Engineering a nanobody against HesB

HesB is an iron-sulfur cluster assembly protein from Bacilli, and the sequence used here may represent one domain of it.

Target sequence: MNITNEAIDFMKDALVEEEIKSVRICTEAGCCGPTLGLIVAAPEATDDVKDFNGLTFAVANDAEAMAENVTLDVESTEDGVSLVLRGLQQTC

Starting nanobody (VHH): EVQLVESGGGVVQPGGSLRLSCVASRITYTLGIVAWYRQTPGNQRDWLATILSSGSSFYADSVKGRFTVSRDNAKNTVYLQMNSLRPEDTALYYCRDEVRGYWGQGTLVTVSS

Computed backbone of the complex, before any changes:
């Protein structure tokens, strides 16, 4: 899973006043079957963990295959900026 | 409790420039992700630009190339430099803390011939 510098900076800013300085990529139920979610949570024992200068980033073991070619990035639209997962496959 | 405060609005001729400033009402509040918006009467607020604490910046297409968002973290201040102003840029301009959702009261920019 790839993460842009903008996404790292965005997440660090979003968590500046949070006690938990970690995010976790995990599987979630979606309307088209399993998908990826990003939550503010501590890493679990089997997670693939990286540190980005004070941000802990964890990928759940059961999410690794789905996340393999996914990029976490920041996208601007007419309404502002948000985190996005680019390259996520959908079966609908 | 915390409010953002915009300043630097005023009246300017078409083609002119203005620089807006955004600060927090409390000196202990450090600005993080800040965005600029503008509003004309009877319309929703339009997003213009966002800046991260790192200085990375993003722009709406309507202002790209004319407006520049910047910050001075030592002064805890965010700026919007507006160049090549047009009558259509006449609006009330707001800054917003994108993490906590705090707004300012706005600063009026009038571009008239």
């Amino acid at each position: 899973m790839n993460i842009t510098n903008e996404a790292i900076d965005f997440m660090k800013d979003a968590l500046v006043e949070e006690e938990i300085k970690s995010v976790r990529i995990c599987t979630e139920a979606g309307c088209c079957g399993p998908t990826l979610g990003l939550i503010v949570a501590a890493p679990e024992a089997t997670d693939d963990v990286k540190d980005f200068n004070g941000l802990t980033f964890a990928v759940a073991n059961d999410a690794e295959a789905m996340a393999e070619n996914v990029t976490l990035d920041v996208e601007s639209t007419e309404d502002g900026v948000s985190l996005v997962l680019r390259g996520l496959q959908q079966t609908c | 409790e915390v409010q953002l405060v915009e300043s630097g609005g005023g009246v300017v001729q078409p083609g002119g420039s203005l620089r807006l400033s955004c600060v927090a009402s409390r000196i202990t509040y450090t600005l993080g992700i800040v965005a600029w918006y503008r509003q004309t009467p009877g319309n929703q607020r339009d997003w213009l630009a966002t800046i991260l604490s790192s200085g990375s910046s993003f722009y709406a297409d309507s202002v790209k190339g004319r407006f520049t968002v910047s910050r001075d973290n030592a002064k805890n201040t965010v700026y919007l430099q507006m160049n090549s102003l047009r009558p259509e840029d006449t609006a009330l301009y707001y800054c917003r803390d994108e993490v906590r959702g705090y707004w300012g009261q706005g600063t009026l920019v009038t571009v008239s011939s």

Residues are numbered sequentially along each chain, not by an antibody scheme. The site on HesB comprised a helix (Asn5, Glu6, Asp9, Phe10, Asp13, Ala14), the following loop (Val16, Glu17), and a region of strands and loop (Val74 and Ser76 to Val81). All structures and binding outcomes were computed, not measured.

In the starting design, the first lead, binder Ile33 and Leu52 lay against the helix, while Ser53 and Ser54 hydrogen-bonded to target Asp13 and Asp9, respectively. Binder Trp47, Thr50 and Phe58 met target Val81, and Arg100 paired with target Glu17.

1. Changes: Tyr29Asp, Ser54Gln and Arg100Lys. Predicted hold on the target: far looser. Tyr29 in CDR1 had made no steady contact, but Ser54 in CDR2 had bonded to target Asp9, and Arg100 in CDR3 had formed a salt bridge with target Glu17. The variant could not be placed reliably. Altering the reach of two polar side chains may have spoiled these pairings, although no change was isolated.

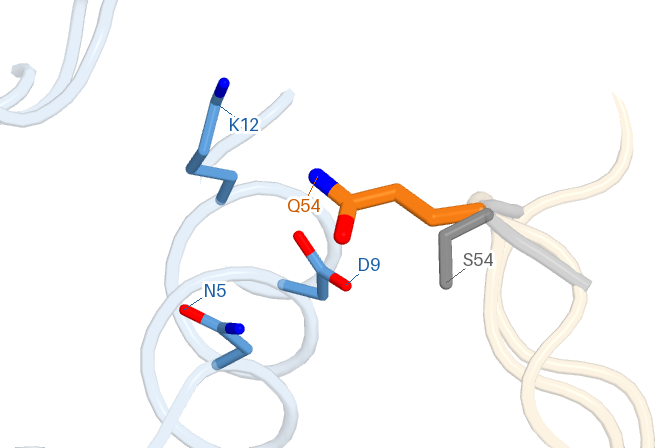
Ser54Gln on the lead's pose, with the old side chain gray, the new one orange, and target Asn5, Asp9 and Lys12 blue. Throughout, dashed lines are the polar contacts of just the one model drawn; the description keeps to bonds found in a majority of the models.

2. Our model suggested that Thr50Ile, Phe58Tyr and Val99Leu together greatly hindered recognition of the target. In CDR2, Thr50 had touched target Val81, and Phe58 had touched target Glu6, Val74 and Val81. Val99 in CDR3 had only grazed the helix. No dependable complex emerged to show which change was responsible.

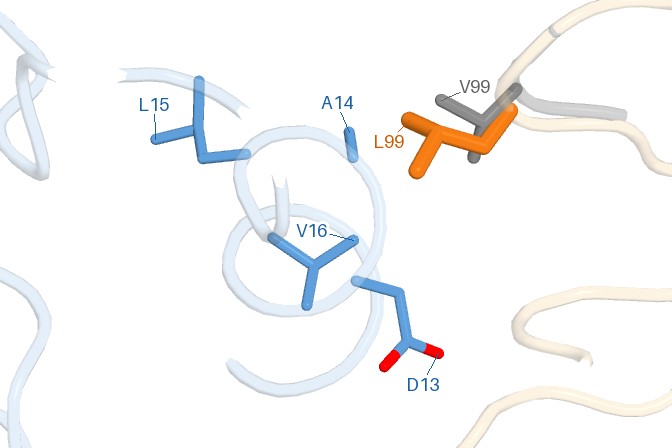
Val99Leu on the lead's pose, near target Asp13 to Val16.

3. Carrying Tyr29Phe, Leu52Phe and Tyr59Phe, the binder was predicted to interact much more weakly than the current lead. Neither tyrosine had made much contact, whereas Leu52 in CDR2 had rested against target Asp9 and Phe10. A ring there may have crowded the helix, but the variant's position was uncertain and the changes were not separated.

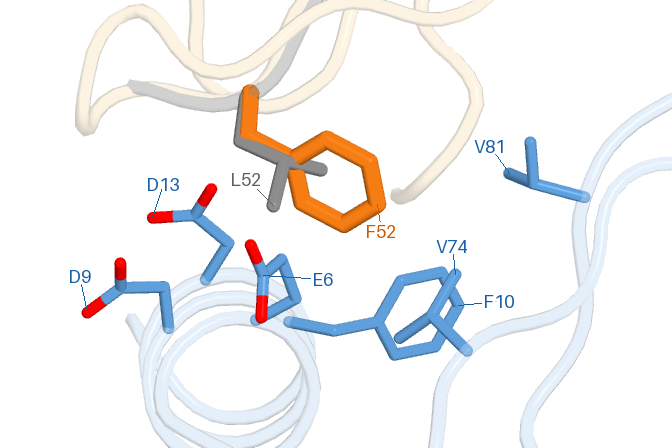
Leu52Phe on the lead's pose, near target Asp9, Phe10 and Asp13.

4. Changes: Thr50Val, Tyr59Ser and Val99Lys. Expected hold on the target: far looser, with no credible binding geometry. The variant lost a hydroxyl beside target Val81 and a ring near target Ser76, and gained a long, charged side chain near target Asp13 and Ala14. The earlier contacts did not single out a cause.

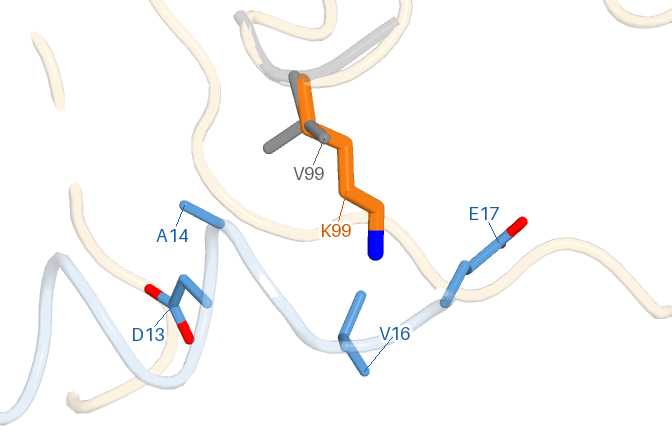
Val99Lys on the lead's pose, near target Asp13, Ala14, Val16 and Glu17.

5. Our model suggested that Phe58Leu severely hindered recognition. The ring had spanned target Glu6 on the helix and Val74 and Val81 on the strands, and without it no arrangement was convincing. Leucine is also hydrophobic, so this position probably needed the broad, flat face of an aromatic residue.

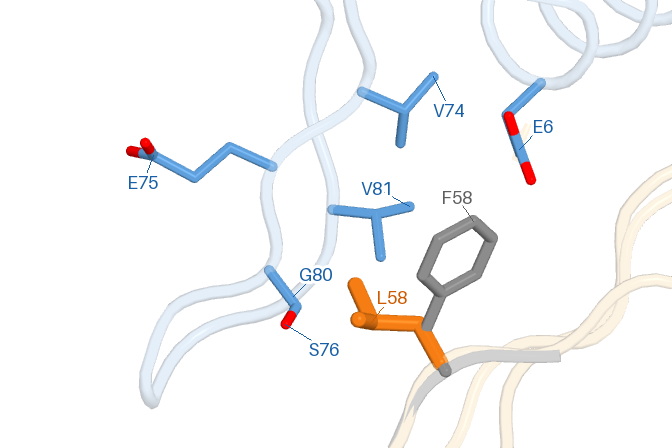
Phe58Leu on the lead's pose, near target Glu6, Val74 and Val81.

6. Carrying Thr50Leu, Ser56Tyr and Phe58Tyr, all in CDR2, the binder formed a stronger predicted interaction and became the current lead. Leu50 kept the contact with target Val81. Where Ser56 had only brushed the helix, Tyr56 lay against target Asn5, Glu6 and Asp9. Tyr58 retained target Val74 and Val81 but exchanged Glu6 for Ser76, which binder Trp47 released. Wider coverage of the helix plausibly helped, though the gain belonged to the set. Since Phe58Tyr also occurred in variant 2, its companions evidently mattered.

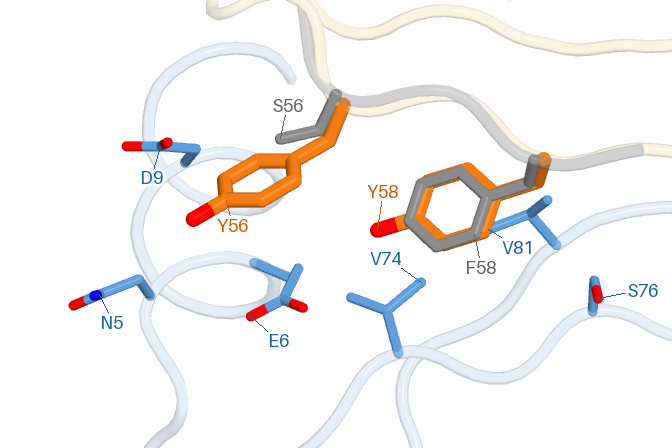
Phe58Tyr and Ser56Tyr with target Asn5, Glu6, Asp9, Val74, Ser76 and Val81.

7. Changes: Ile33Val, Leu50Pro and Arg100Lys. Modelled hold on the target: far looser. All three positions had been in contact, respectively with target Phe10 and Asp13, with Val81, and with Glu17. No reliable complex remained. Proline may have distorted the backbone, while valine offered less surface and lysine fewer hydrogen-bond donors.

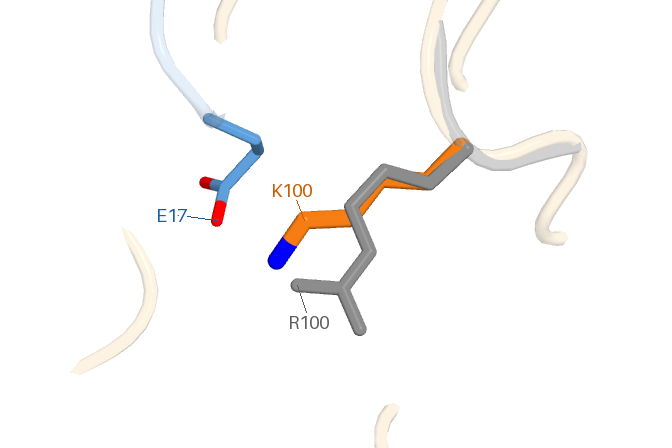
Arg100Lys on the lead's pose, near target Glu17.

8. Our model suggested that Gly32Phe enhanced recognition, and this variant became the current lead. The CDR1 glycine had lacked a steady partner, but the new ring reached target Asp13 and Val16. Binder Ile33 traded target Phe10 for Ala14, and binder Val99 now also met Val16. The gain probably came from burying nonpolar surface where the helix gave way to the loop.

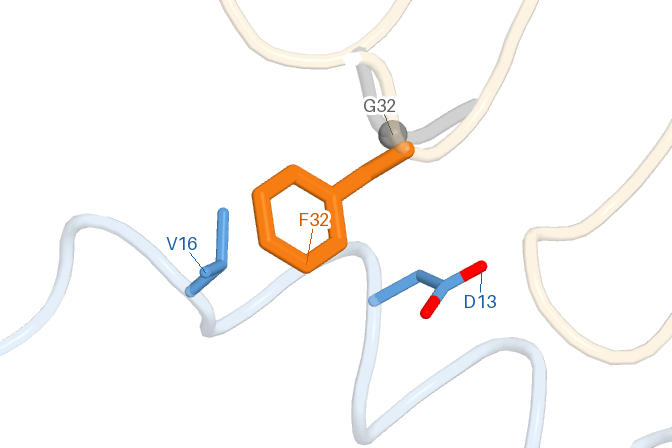
Gly32Phe with target Asp13 and Val16.

9. Carrying Val99Tyr, the binder had a far weaker computed interaction than the current lead. Valine had fitted against target Val16, whereas the tyrosine variant found no clear placement. The space was perhaps too small for a ring.

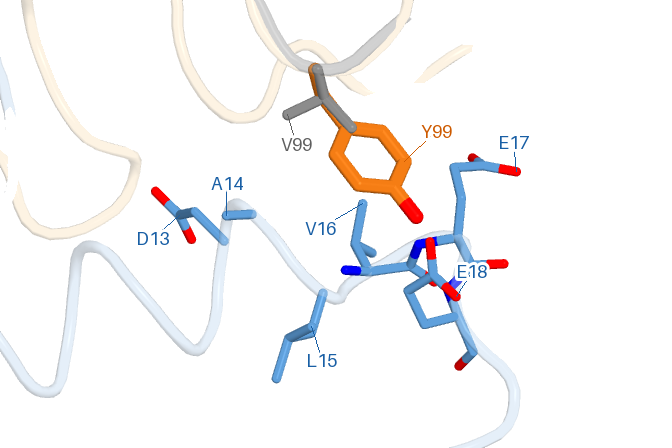
Val99Tyr on the lead's pose, near target Asp13 to Glu18.

10. Changes: Leu50Lys, Tyr56Lys and Tyr59Lys. Predicted hold on the target: far looser, with no trustworthy complex. Although the site was acidic, added positive charge apparently could not make up for removing leucine from target Val81 and a ring from target Asn5, Glu6 and Asp9. The individual effects remained unknown.

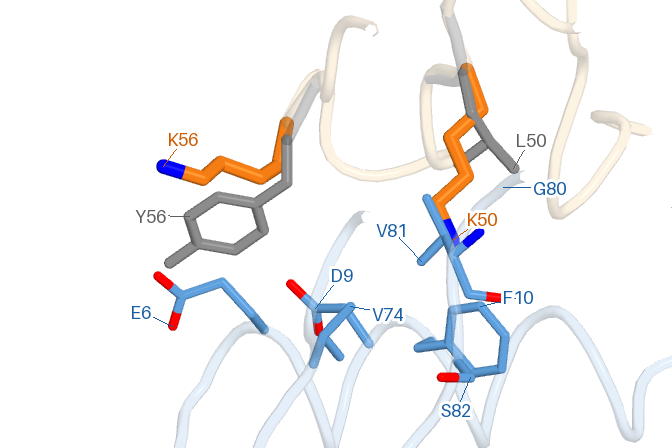
Tyr56Lys and Leu50Lys on the lead's pose, near target Glu6, Asp9, Phe10 and Val81.

11. Our model suggested that Arg100Ser greatly hindered recognition. Short, neutral serine could not replace the salt bridge to target Glu17, and the binder's position became uncertain. Both earlier variants with Lys100 had also fared poorly, so arginine itself may have mattered, although those carried other changes.

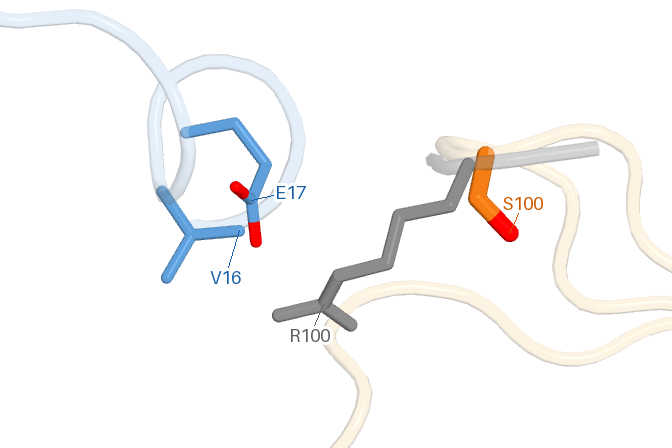
Arg100Ser on the lead's pose, near target Val16 and Glu17.

12. Carrying Ile33Val, the binder was predicted to interact far more weakly than the current lead. Val33 in CDR1 still touched target Asp13 but no longer reached Ala14. In the framework, Asp61 ceased to rest against target Glu78, while Trp47 regained target Ser76. Removing a single carbon seemed to have shifted how the whole binder sat.

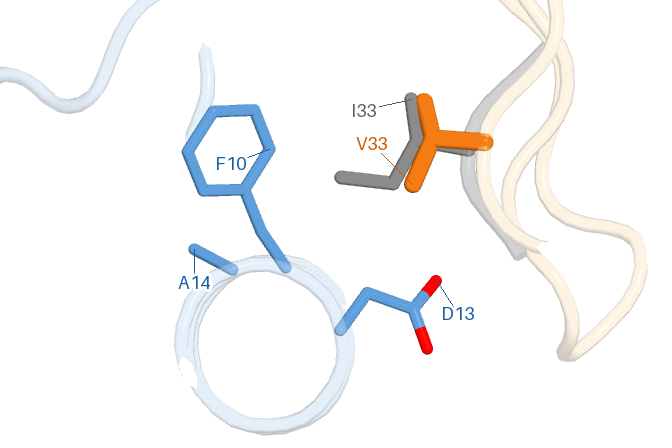
Ile33Val with target Phe10, Asp13 and Ala14.

13. Change: Phe32Trp. Expected hold on the target: much looser. Phenylalanine had covered target Asp13 and Val16, but tryptophan yielded no dependable structure of the pair. Its larger double ring probably did not fit.

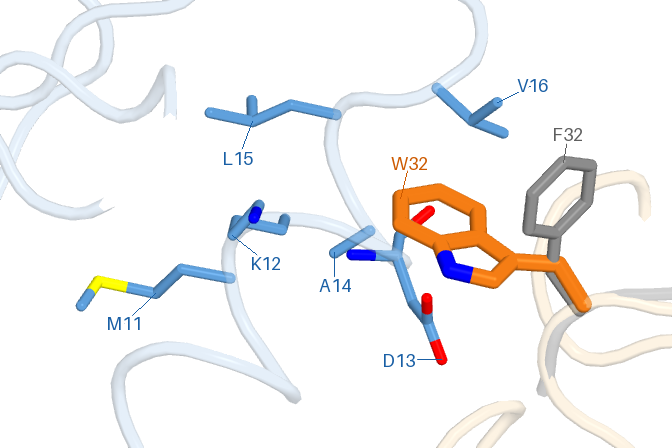
Phe32Trp on the lead's pose, near target Met11 to Val16.

14. Our model suggested that Phe32Ile, Leu52Glu and Tyr56Ser severely hindered recognition. Two rings that had lain along the helix were removed, and a carboxylate was introduced beside target Asp9 and Phe10. Both lost packing and charge repulsion could explain why no convincing complex formed.

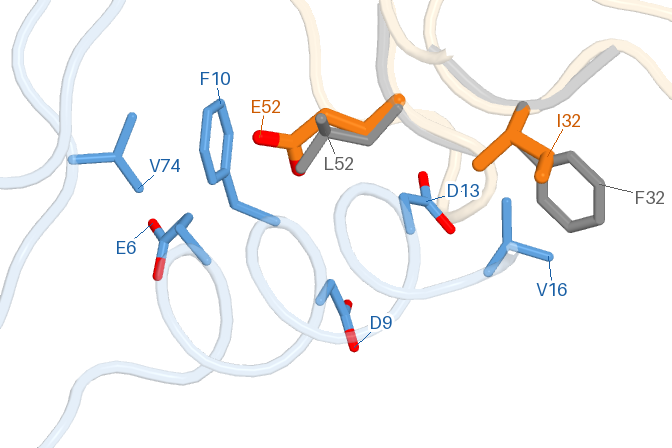
Leu52Glu and Phe32Ile on the lead's pose, near target Asp9, Phe10, Asp13 and Val16.

15. Carrying Leu52Arg, the binder had a far weaker modelled interaction than the current lead. Arginine might in principle have paired with target Asp9, yet no reliable arrangement appeared. Leucine's compact, nonpolar fit against target Phe10 was probably worth more than a complementary charge.

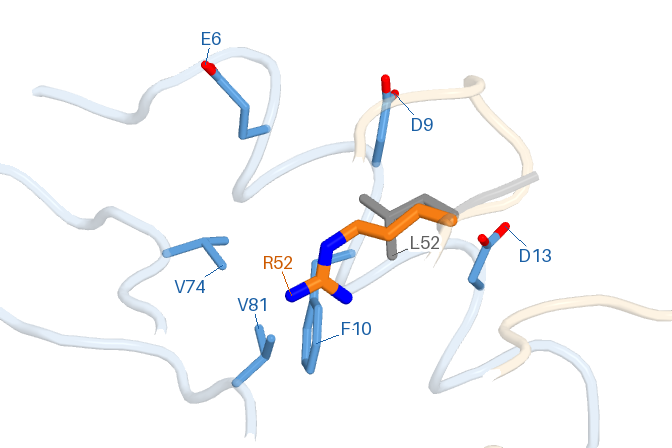
Leu52Arg on the lead's pose, near target Glu6, Asp9, Phe10 and Asp13.

16. Change: Val99Met. Predicted hold on the target: far looser. Methionine preserved the hydrophobic character beside target Val16, but the binder could not be positioned with confidence. A tight limit on size would explain this and Val99Tyr, and would agree with the earlier combinations containing leucine or lysine here.

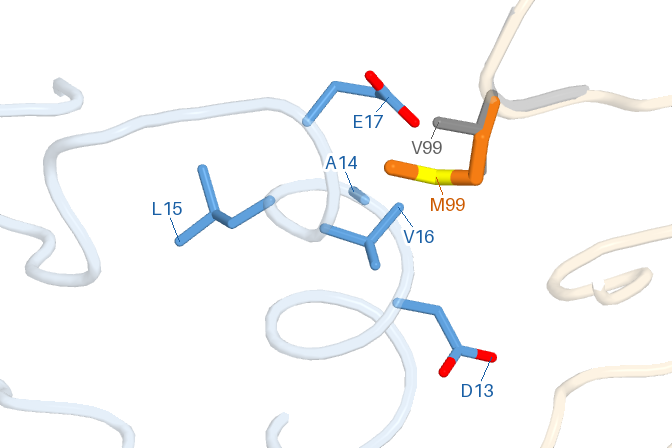
Val99Met on the lead's pose, near target Asp13 to Glu17.

17. Our model suggested that Tyr58Asn greatly hindered recognition. Tyrosine had covered target Val74, Ser76 and Val81, and the small, polar replacement gave no credible complex. As with Phe58Leu, loss of the aromatic surface was the likely cause.

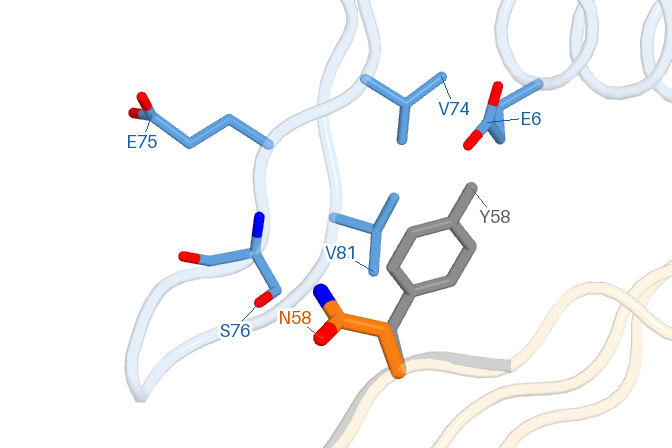
Tyr58Asn on the lead's pose, near target Val74, Ser76 and Val81.

The best design overall was variant 8, which carried Gly32Phe, Thr50Leu, Ser56Tyr and Phe58Tyr. Its interface was modelled with confidence, and it was predicted to bind better than the starting design.

Final sequence: EVQLVESGGGVVQPGGSLRLSCVASRITYTLFIVAWYRQTPGNQRDWLALILSSGYSYYADSVKGRFTVSRDNAKNTVYLQMNSLRPEDTALYYCRDEVRGYWGQGTLVTVSS

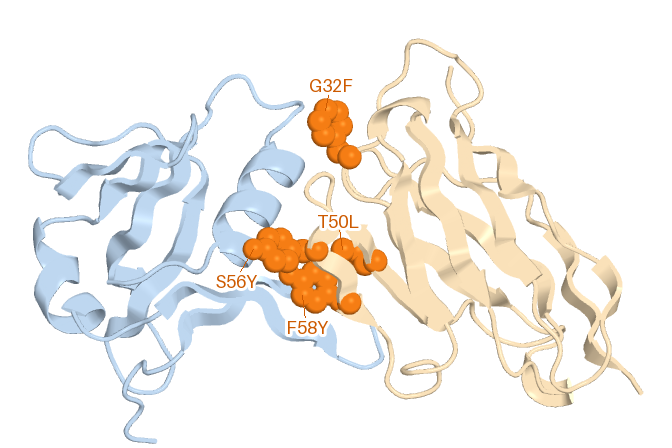
The final complex, with the target pale blue, the binder pale orange, and the side chains that differ from the start as orange spheres.

The predictions favored a binder that covered the helix and strands with closely fitting side chains. Along the helix, these were Phe32, Ile33, Leu52 and Tyr56. Around target Val81, they were Trp47, Leu50 and an aromatic ring at position 58, although Leu50, Tyr56 and Tyr58 were gained only as a set. At the loop, the predictions favored small Val99 against target Val16 and Arg100 opposite target Glu17. Binder Ser53 and Ser54 supplied hydrogen bonds to target Asp13 and Asp9, and binder Asp61 made a backbone hydrogen bond with target Glu78 despite their like charges, but these three residues and Trp47 were never varied alone.

The predictions argued against enlarging Val99 or Phe32, shortening Ile33, and removing the ring at position 58 or the arginine at position 100. They also disfavored replacing nonpolar contacts with charged residues, even positive ones facing this acidic site.